Interviewer: What is the target, and where does the binder sit?

Designer: It is a DUF930 domain-containing protein from Escherichia. The binder, a nanobody, covers a site made of helices, a short stretch of strand and loops, including one near the C-terminus. Every structure and binding effect here comes from computational prediction rather than measurement.

Interviewer: The target sequence is: MRNGVFRISKYLVVITAISCMYTGFAFATNVTLNSVQVKHLNSVINREVKGKNDRNFVNNNWTEAQRVAEFICRPLAIKELQKQYPDVDKVIFDQGKHNMQRLLSPALLTGNGQYRRGISWTPFHFECQLSVKTGEATGFRLTRNRALTMAPGPVILSEGANQ

The starting nanobody is: ELQLVESGGGLVQAGGSLTVSCAASGRTSRIRAMGWSRQAPGKERELVAGITRGGRLYYADSVKGRFTISRDNAKNTLYLQMNSLKPEDTAMYYCAAIFGLSLYDGGDLGTLYWGQGTQVTVSG

In silico complex, binder last:
Amino acid sequence: MRNGVFRISKYLVVITAISCMYTGFAFATNVTLNSVQVKHLNSVINREVKGKNDRNFVNNNWTEAQRVAEFICRPLAIKELQKQYPDVDKVIFDQGKHNMQRLLSPALLTGNGQYRRGISWTPFHFECQLSVKTGEATGFRLTRNRALTMAPGPVILSEGANQ
Amino acid sequence: ELQLVESGGGLVQAGGSLTVSCAASGRTSRIRAMGWSRQAPGKERELVAGITRGGRLYYADSVKGRFTISRDNAKNTLYLQMNSLKPEDTAMYYCAAIFGLSLYDGGDLGTLYWGQGTQVTVSG
Repeated sequence: MRNGVFRISKYLVVITAISCMYTGFAFATNVTLNSVQVKHLNSVINREVKGKNDRNFVNNNWTEAQRVAEFICRPLAIKELQKQYPDVDKVIFDQGKHNMQRLLSPALLTGNGQYRRGISWTPFHFECQLSVKTGEATGFRLTRNRALTMAPGPVILSEGANQ
Repeated sequence: ELQLVESGGGLVQAGGSLTVSCAASGRTSRIRAMGWSRQAPGKERELVAGITRGGRLYYADSVKGRFTISRDNAKNTLYLQMNSLKPEDTAMYYCAAIFGLSLYDGGDLGTLYWGQGTQVTVSG
């Protein structure tokens, strides 16, 4: 009687196939937005960025995480920071090889930035929560690590930042 | 893409001089301001010197009178001339630039670009 052995073999094949699908997720090193999120992001960029050359530059040269941070997260960042510091009038995000924004998932972006109060700039680490259903930002919070007490970023001249 | 590349770091004796450079490439016409920051091990990164597109200058008190920031617009290169160097000037020196985009609502979107840094070590 060997029917039980065949049944077990068929079951193991199915389990192995499911494990390969989950293992495939474990090998992903880059996180991307879904089509709803991308459509929303592109509509915001097209609506807000004045010049066609500037829109082309952003679309061709910025990563998806950079675009989400600047166009989706930054407006909520200003609002959330103003709850604690009503005189915050600028938020600027750090870019470059060692300061890139990162999508940790389609629902979570992290990065570094500076906020301005008067002529003073204060560096911060942040998390930005994203809706996978709408592409909007749904939360923004500072995530400063007290153990690493990161130095304030460069105090960029307020006139350059305002312009 | 805007890129910033520092160079000119090295080892120098206390009292000596050194110039560090930052070459900017890409969409440099959108740079609003540039500057130098430094970070020593275990210390906060501090703004050392800055220059706006209009030429306004900034220096930290700790370097005023010893350091000179300048910009060559034809070469898109920022310089920091460092004189009378002290051991406490030992740090990684970073170039930074504010990149700006114009928005339909009349606002301006600024983003802060950083280079990879160049090491300055002052001995003695």

Numbering runs sequentially along each chain, with no antibody scheme, and all mutations are in the binder. Which better describes the F99→S variant: a stronger binder than the start, or a weaker one?

Designer: A far weaker one, by prediction. In CDR3, F99 rests against target F57 and W62. With serine, no reliable binding arrangement emerges, probably because a small polar group cannot cover those aromatic rings.

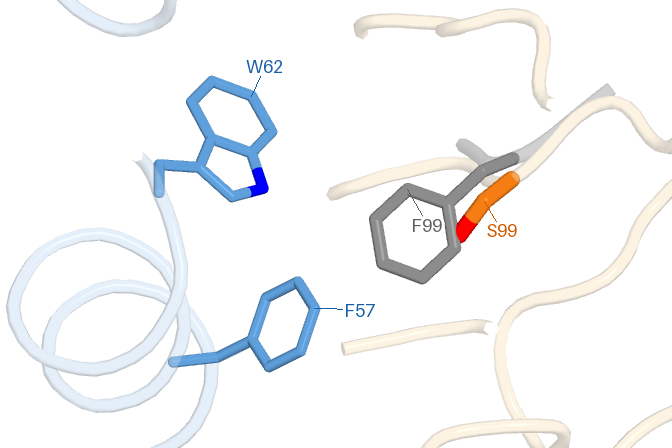
F99→S beside target F57 and W62, with the old side chain gray, the new one orange and target residues blue. These views use one predicted model apiece and draw its polar contacts as dashes; the description keeps to bonds found in a majority of the models.

Interviewer: How does L112→Y affect recognition of the target?

Designer: Predicted recognition suffers badly. L112, in CDR3, touches target I92 and D94 and forms backbone hydrogen bonds with F93 and Q95. The tyrosine variant cannot be placed with confidence; its bulkier ring may disrupt that pairing.

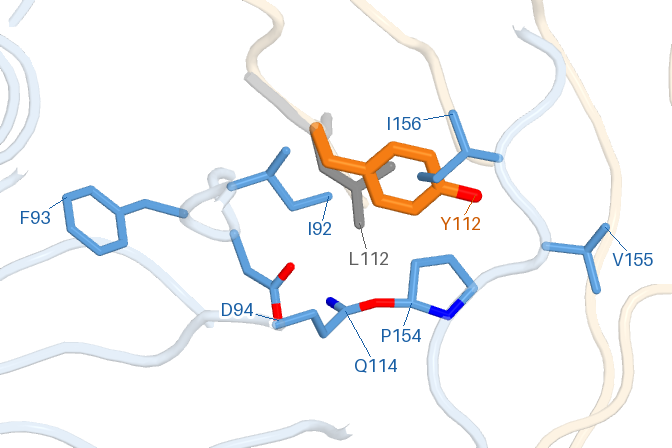
L112→Y with target I92, F93, D94 and nearby residues.

Interviewer: Predict the consequence of F99→I for target engagement.

Designer: Probably much weaker engagement. Isoleucine keeps the position hydrophobic, yet the model finds no convincing complex. This suggests that target F57 and W62 need the reach or flat face of a ring as well.

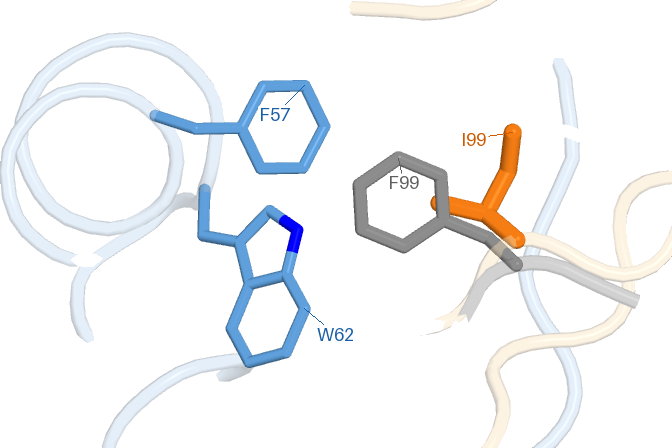
F99→I with target F57 and W62.

Interviewer: Does R30→G improve affinity?

Designer: No, predicted affinity is about steady, so the start remains the incumbent. Glycine removes a CDR1 salt bridge to target D54, and binder R27 loses its hydrogen bond to the backbone of target N53. Those links apparently contribute little on balance.

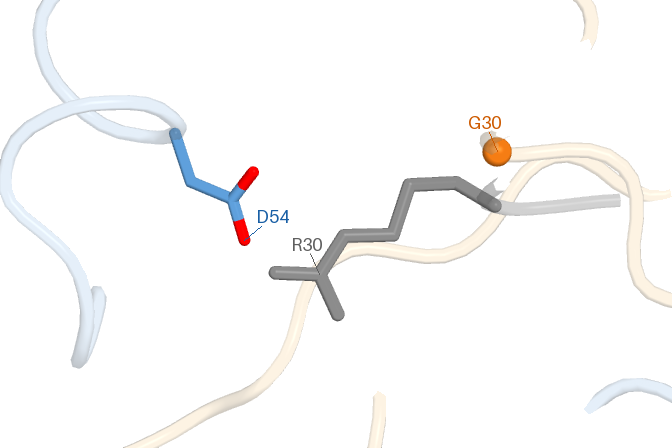
R30→G with target D54.

Interviewer: Which direction does affinity move with F99→Y?

Designer: Downward, in the prediction. Tyrosine still lies against target F57 but no longer against W62. Keeping the ring may explain why it costs less than serine or isoleucine, while the added hydroxyl seems to fit poorly.

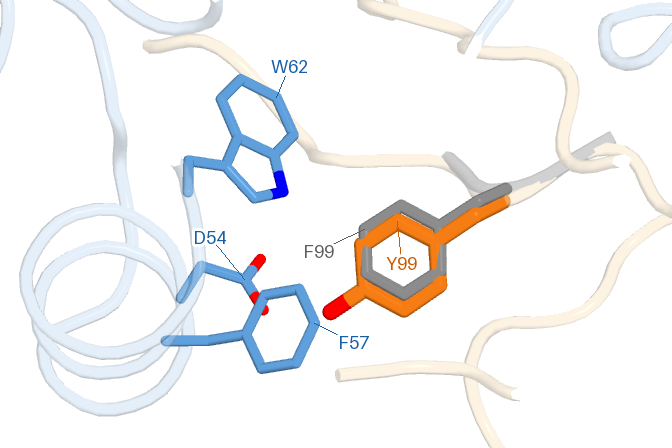
F99→Y with target D54, F57 and W62.

Interviewer: Is the I98→L variant a stronger binder than the incumbent, or a weaker one?

Designer: A stronger one, as modelled, and it becomes the incumbent. This CDR3 residue trades contacts with target I92 and I156 for L157. Binder W114 gains a hydrogen bond to target D94, while binder L112 stops packing against target I92 and D94. Moving the side chain's branch outward may let this region settle better.

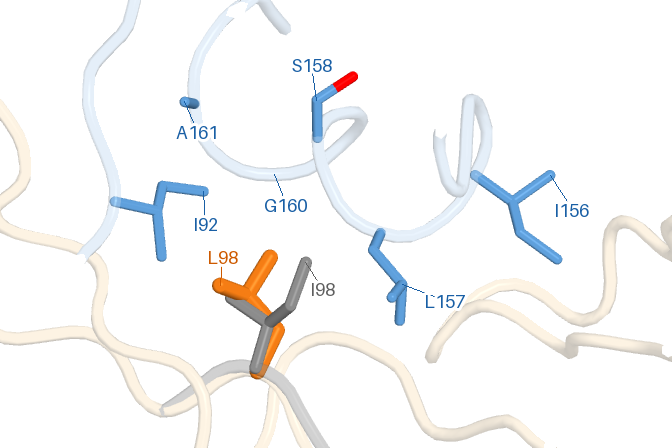
I98→L with target I92, I156, L157 and nearby residues.

Interviewer: Help me understand the effect of R30→N on recognition.

Designer: Predicted recognition improves, and N30 joins L98 in the incumbent. The salt bridge to target D54 becomes a hydrogen bond. Glycine suggests the charge is dispensable; a short amide may hold the same partner without the cost of immobilising a long, flexible arginine.

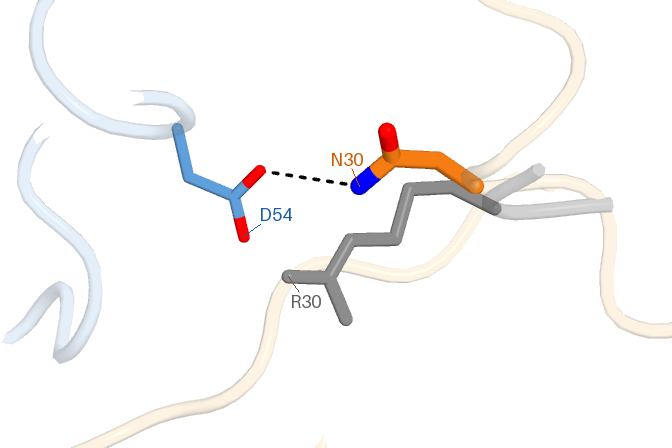
R30→N with target D54.

Interviewer: What do you predict for engagement with F99→R?

Designer: Probably far weaker engagement. The ring against target F57 and W62 is gone, and no dependable pose remains. Arginine can stack on aromatics, but here it seems a poor substitute for a rigid, nonpolar ring.

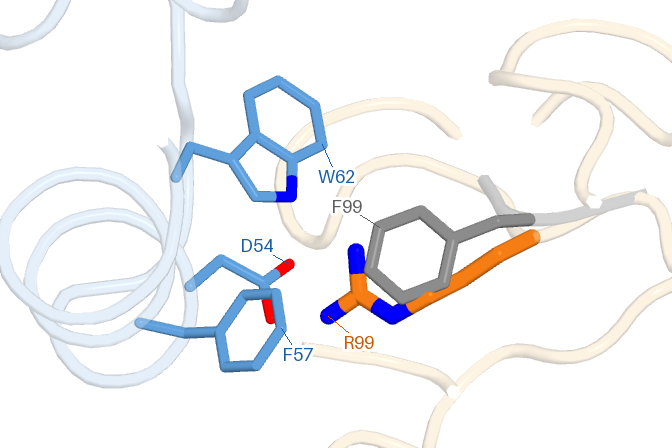
F99→R, laid onto the earlier design's pose, with target D54, F57 and W62.

Interviewer: Can you tell me whether F99→V improves affinity?

Designer: No, computed affinity drops sharply, and the binder's placement becomes uncertain. Valine branches close to the backbone like isoleucine and is smaller still, so it probably cannot span target F57 and W62.

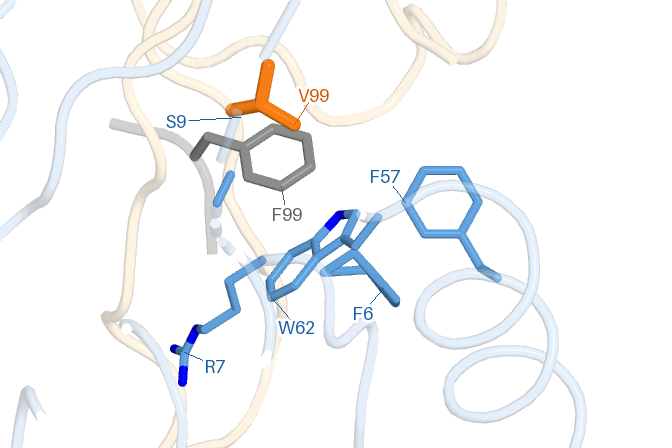
F99→V with target F6, R7, S9, F57 and W62.

Interviewer: Which way does affinity move with Y58→F and T111→S together?

Designer: Downward, by prediction. In CDR3, T111 nestles against target W62 and Q95 and hydrogen-bonds to E70, Q95 and the F93 backbone. Serine keeps only the E70 bond. In CDR2, position 58 goes from grazing target V155 to packing against L157, and binder W114 loses contact with target P152. Threonine's methyl may both fill space and orient its hydroxyl, though neither mutation is tested alone.

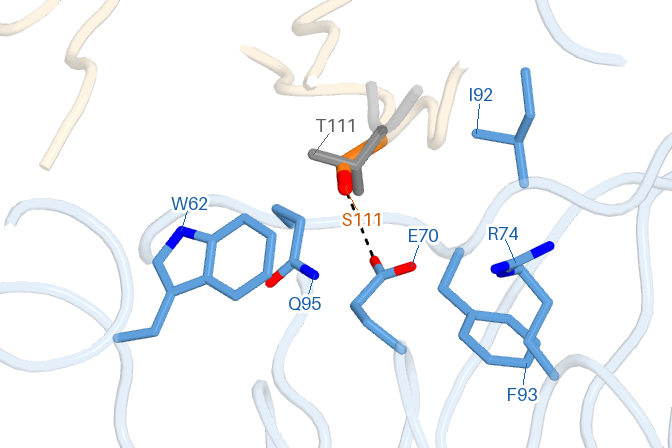
T111→S with target W62, E70, F93, Q95 and nearby residues.

Interviewer: Which describes the A33→Y variant: stronger than the incumbent, or weaker?

Designer: Neither; it is predicted to bind about equally, so alanine stays. A33, in CDR1, has no lasting contact in the incumbent, whereas tyrosine reaches target L157. Binder L98 picks up target I92, but binder W114 loses target P152. The gains and loss may cancel.

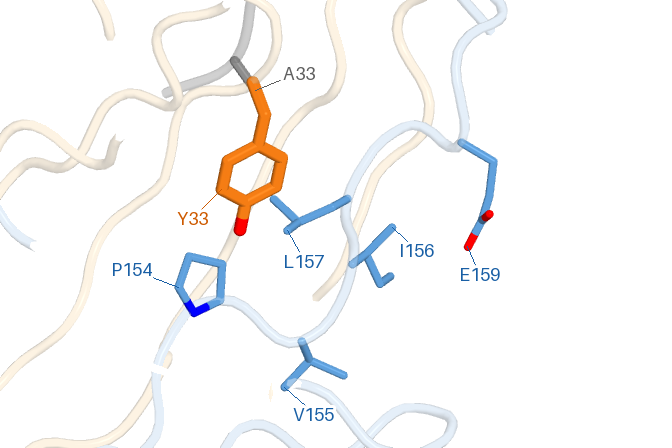
A33→Y with target L157 and neighbouring loop residues.

Interviewer: What do R53→K and G110→M do to recognition?

Designer: Modelled recognition improves, and both enter the incumbent. In CDR3, methionine preserves the backbone hydrogen bond to target R74 and adds hydrophobic contact with I92. Position 53, in CDR2, has no consistent target contact with either side chain. The new packing is a plausible cause, but the pair shares the credit.

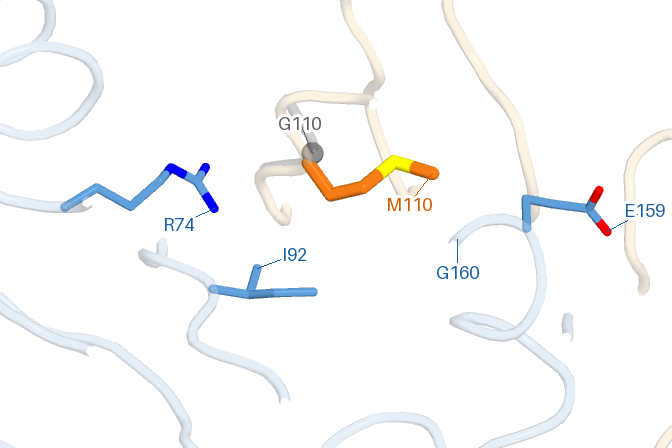
G110→M with target R74, I92, E159 and G160.

Interviewer: Predict the consequence of L109→I with T111→Q for engagement.

Designer: Probably much weaker engagement. Position 109, in CDR3, keeps target E70 and F71 but exchanges R74 for W62. Glutamine at 111 still bonds to target E70, but not to Q95 or the F93 backbone. Farther away, binder E1 and N30 lose hydrogen bonds to target N61 and D54, and binder L98 leaves target L157. Together, the new shapes may push the binder out of position.

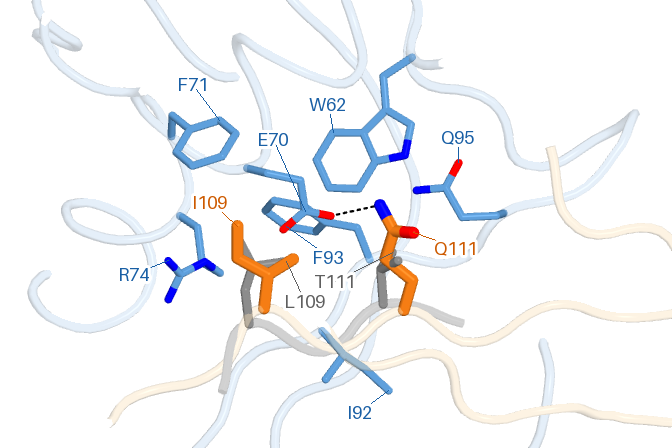
T111→Q and L109→I with target W62, E70, F71, R74, Q95 and nearby residues.

Interviewer: Do R56→N and L101→N improve affinity?

Designer: No, expected affinity falls steeply. L101, in CDR3, contacts target D54, V58 and W62, and asparagine retains only D54. Position 56, in CDR2, merely brushes the target either way. Binder F99 also loses target W62, and binder M110 and T111 each lose a hydrogen bond, despite new contacts from binder R27, S102 and L109. A polar amide in a hydrophobic patch is the likelier problem, although it is not isolated.

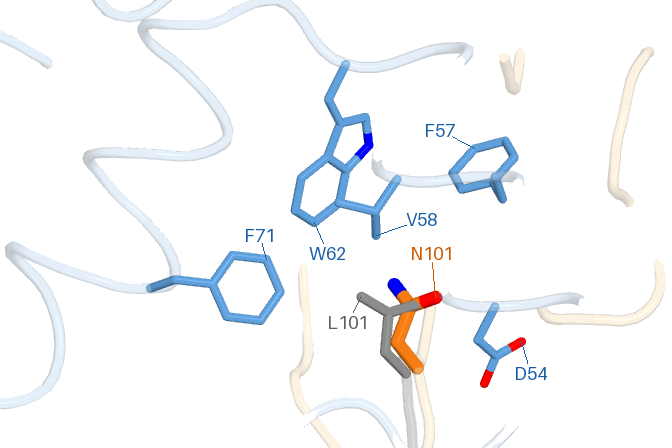
L101→N with target D54, F57, V58, W62 and F71.

Interviewer: Where does affinity go with Y104→F and L112→G?

Designer: Downward, as computed. In CDR3, F104 still lies along target R47 to K50, but lacks the hydroxyl that bonds to the K50 backbone. G112 keeps its backbone bonds to target F93 and Q95, and binder Q116 gains contact with target H98. The missing hydroxyl, glycine's flexibility or both could be responsible.

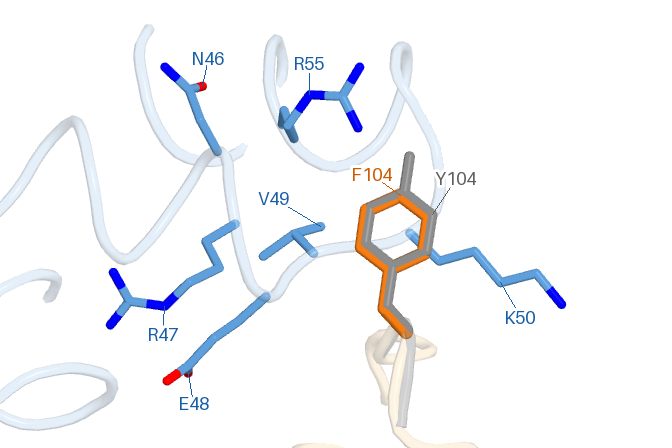
Y104→F with target N46 to K50 and R55.

Interviewer: Is the variant with G100→S and M110→S stronger or weaker than the incumbent?

Designer: Neither; predicted binding is roughly equivalent, and the incumbent stands. Position 100, in CDR3, has no stable target contact before or after. S110 gives up the bond to target R74 and only skims E70 and I92. The contacts do not explain why this costs so little, which cautions against crediting methionine alone for the earlier gain.

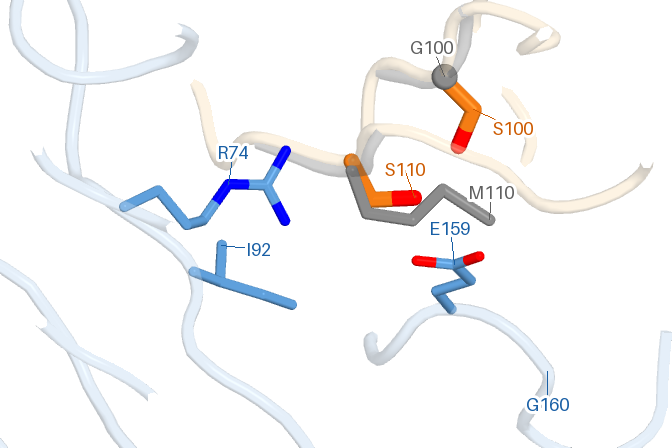
M110→S and G100→S with target R74, I92, E159 and G160.

Interviewer: How does L109→I on its own affect recognition?

Designer: Predicted recognition suffers. Isoleucine touches the same target residues as leucine: E70, F71 and R74. However, binder T111 loses its packing against target W62 and its hydrogen bond to Q95, and binder L98 loses target L157. Branching nearer the backbone may shift the loop. The drop is smaller than with T111→Q included, suggesting that glutamine adds harm in that pair.

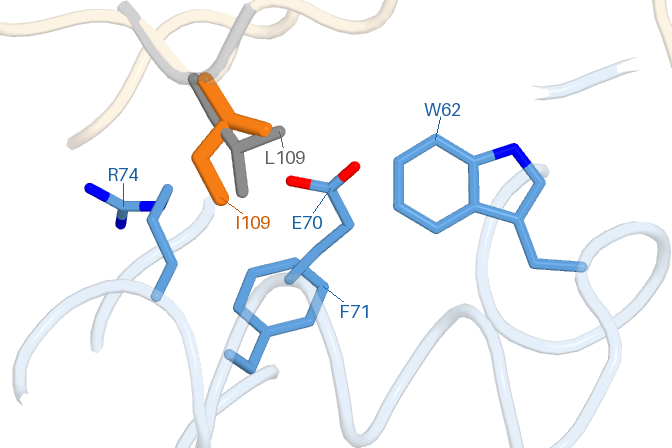
L109→I with target W62, E70, F71 and R74.

Interviewer: Which design is best overall?

Designer: The one carrying R30→N, R53→K, I98→L and G110→M. It is predicted to bind far better than the start, with a confidently modelled interface.

Its sequence is: ELQLVESGGGLVQAGGSLTVSCAASGRTSNIRAMGWSRQAPGKERELVAGITKGGRLYYADSVKGRFTISRDNAKNTLYLQMNSLKPEDTAMYYCAALFGLSLYDGGDLMTLYWGQGTQVTVSG

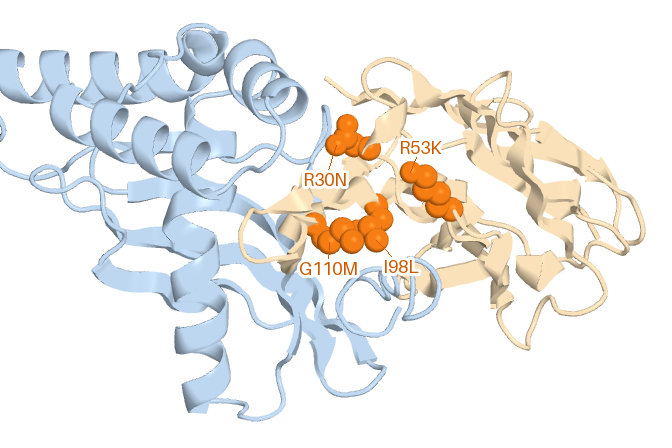
The whole final complex, with the target pale blue, the binder pale orange and side chains that differ from the start as orange spheres.

Interviewer: What does this target want from a binder?

Designer: The predictions favor an interface carried mainly by CDR3. They favor phenylalanine at binder position 99 against target F57 and W62, and leucine over isoleucine at both 98, beside target L157, and 109, beside target E70, F71 and R74. In CDR1, they prefer a short, neutral hydrogen-bonding side chain at 30, facing target D54.

Less certainly, because the evidence comes from paired mutations, they favor hydrophobic L101 against target V58 and W62, threonine at 111 bonding to target E70, Q95 and the F93 backbone, and a tyrosine hydroxyl at 104 reaching the target K50 backbone. Binder K53 and M110 help as a pair, though methionine appears replaceable. The best model also keeps backbone pairing from binder S102 and Y104 to target K50 and E48, and from binder L112 and W114 to the target strand at F93 and Q95.

The predictions argue against replacing binder F99, even with tyrosine, against a bulky ring at 112, and probably against a polar residue at 101 or a smaller or longer one at 111.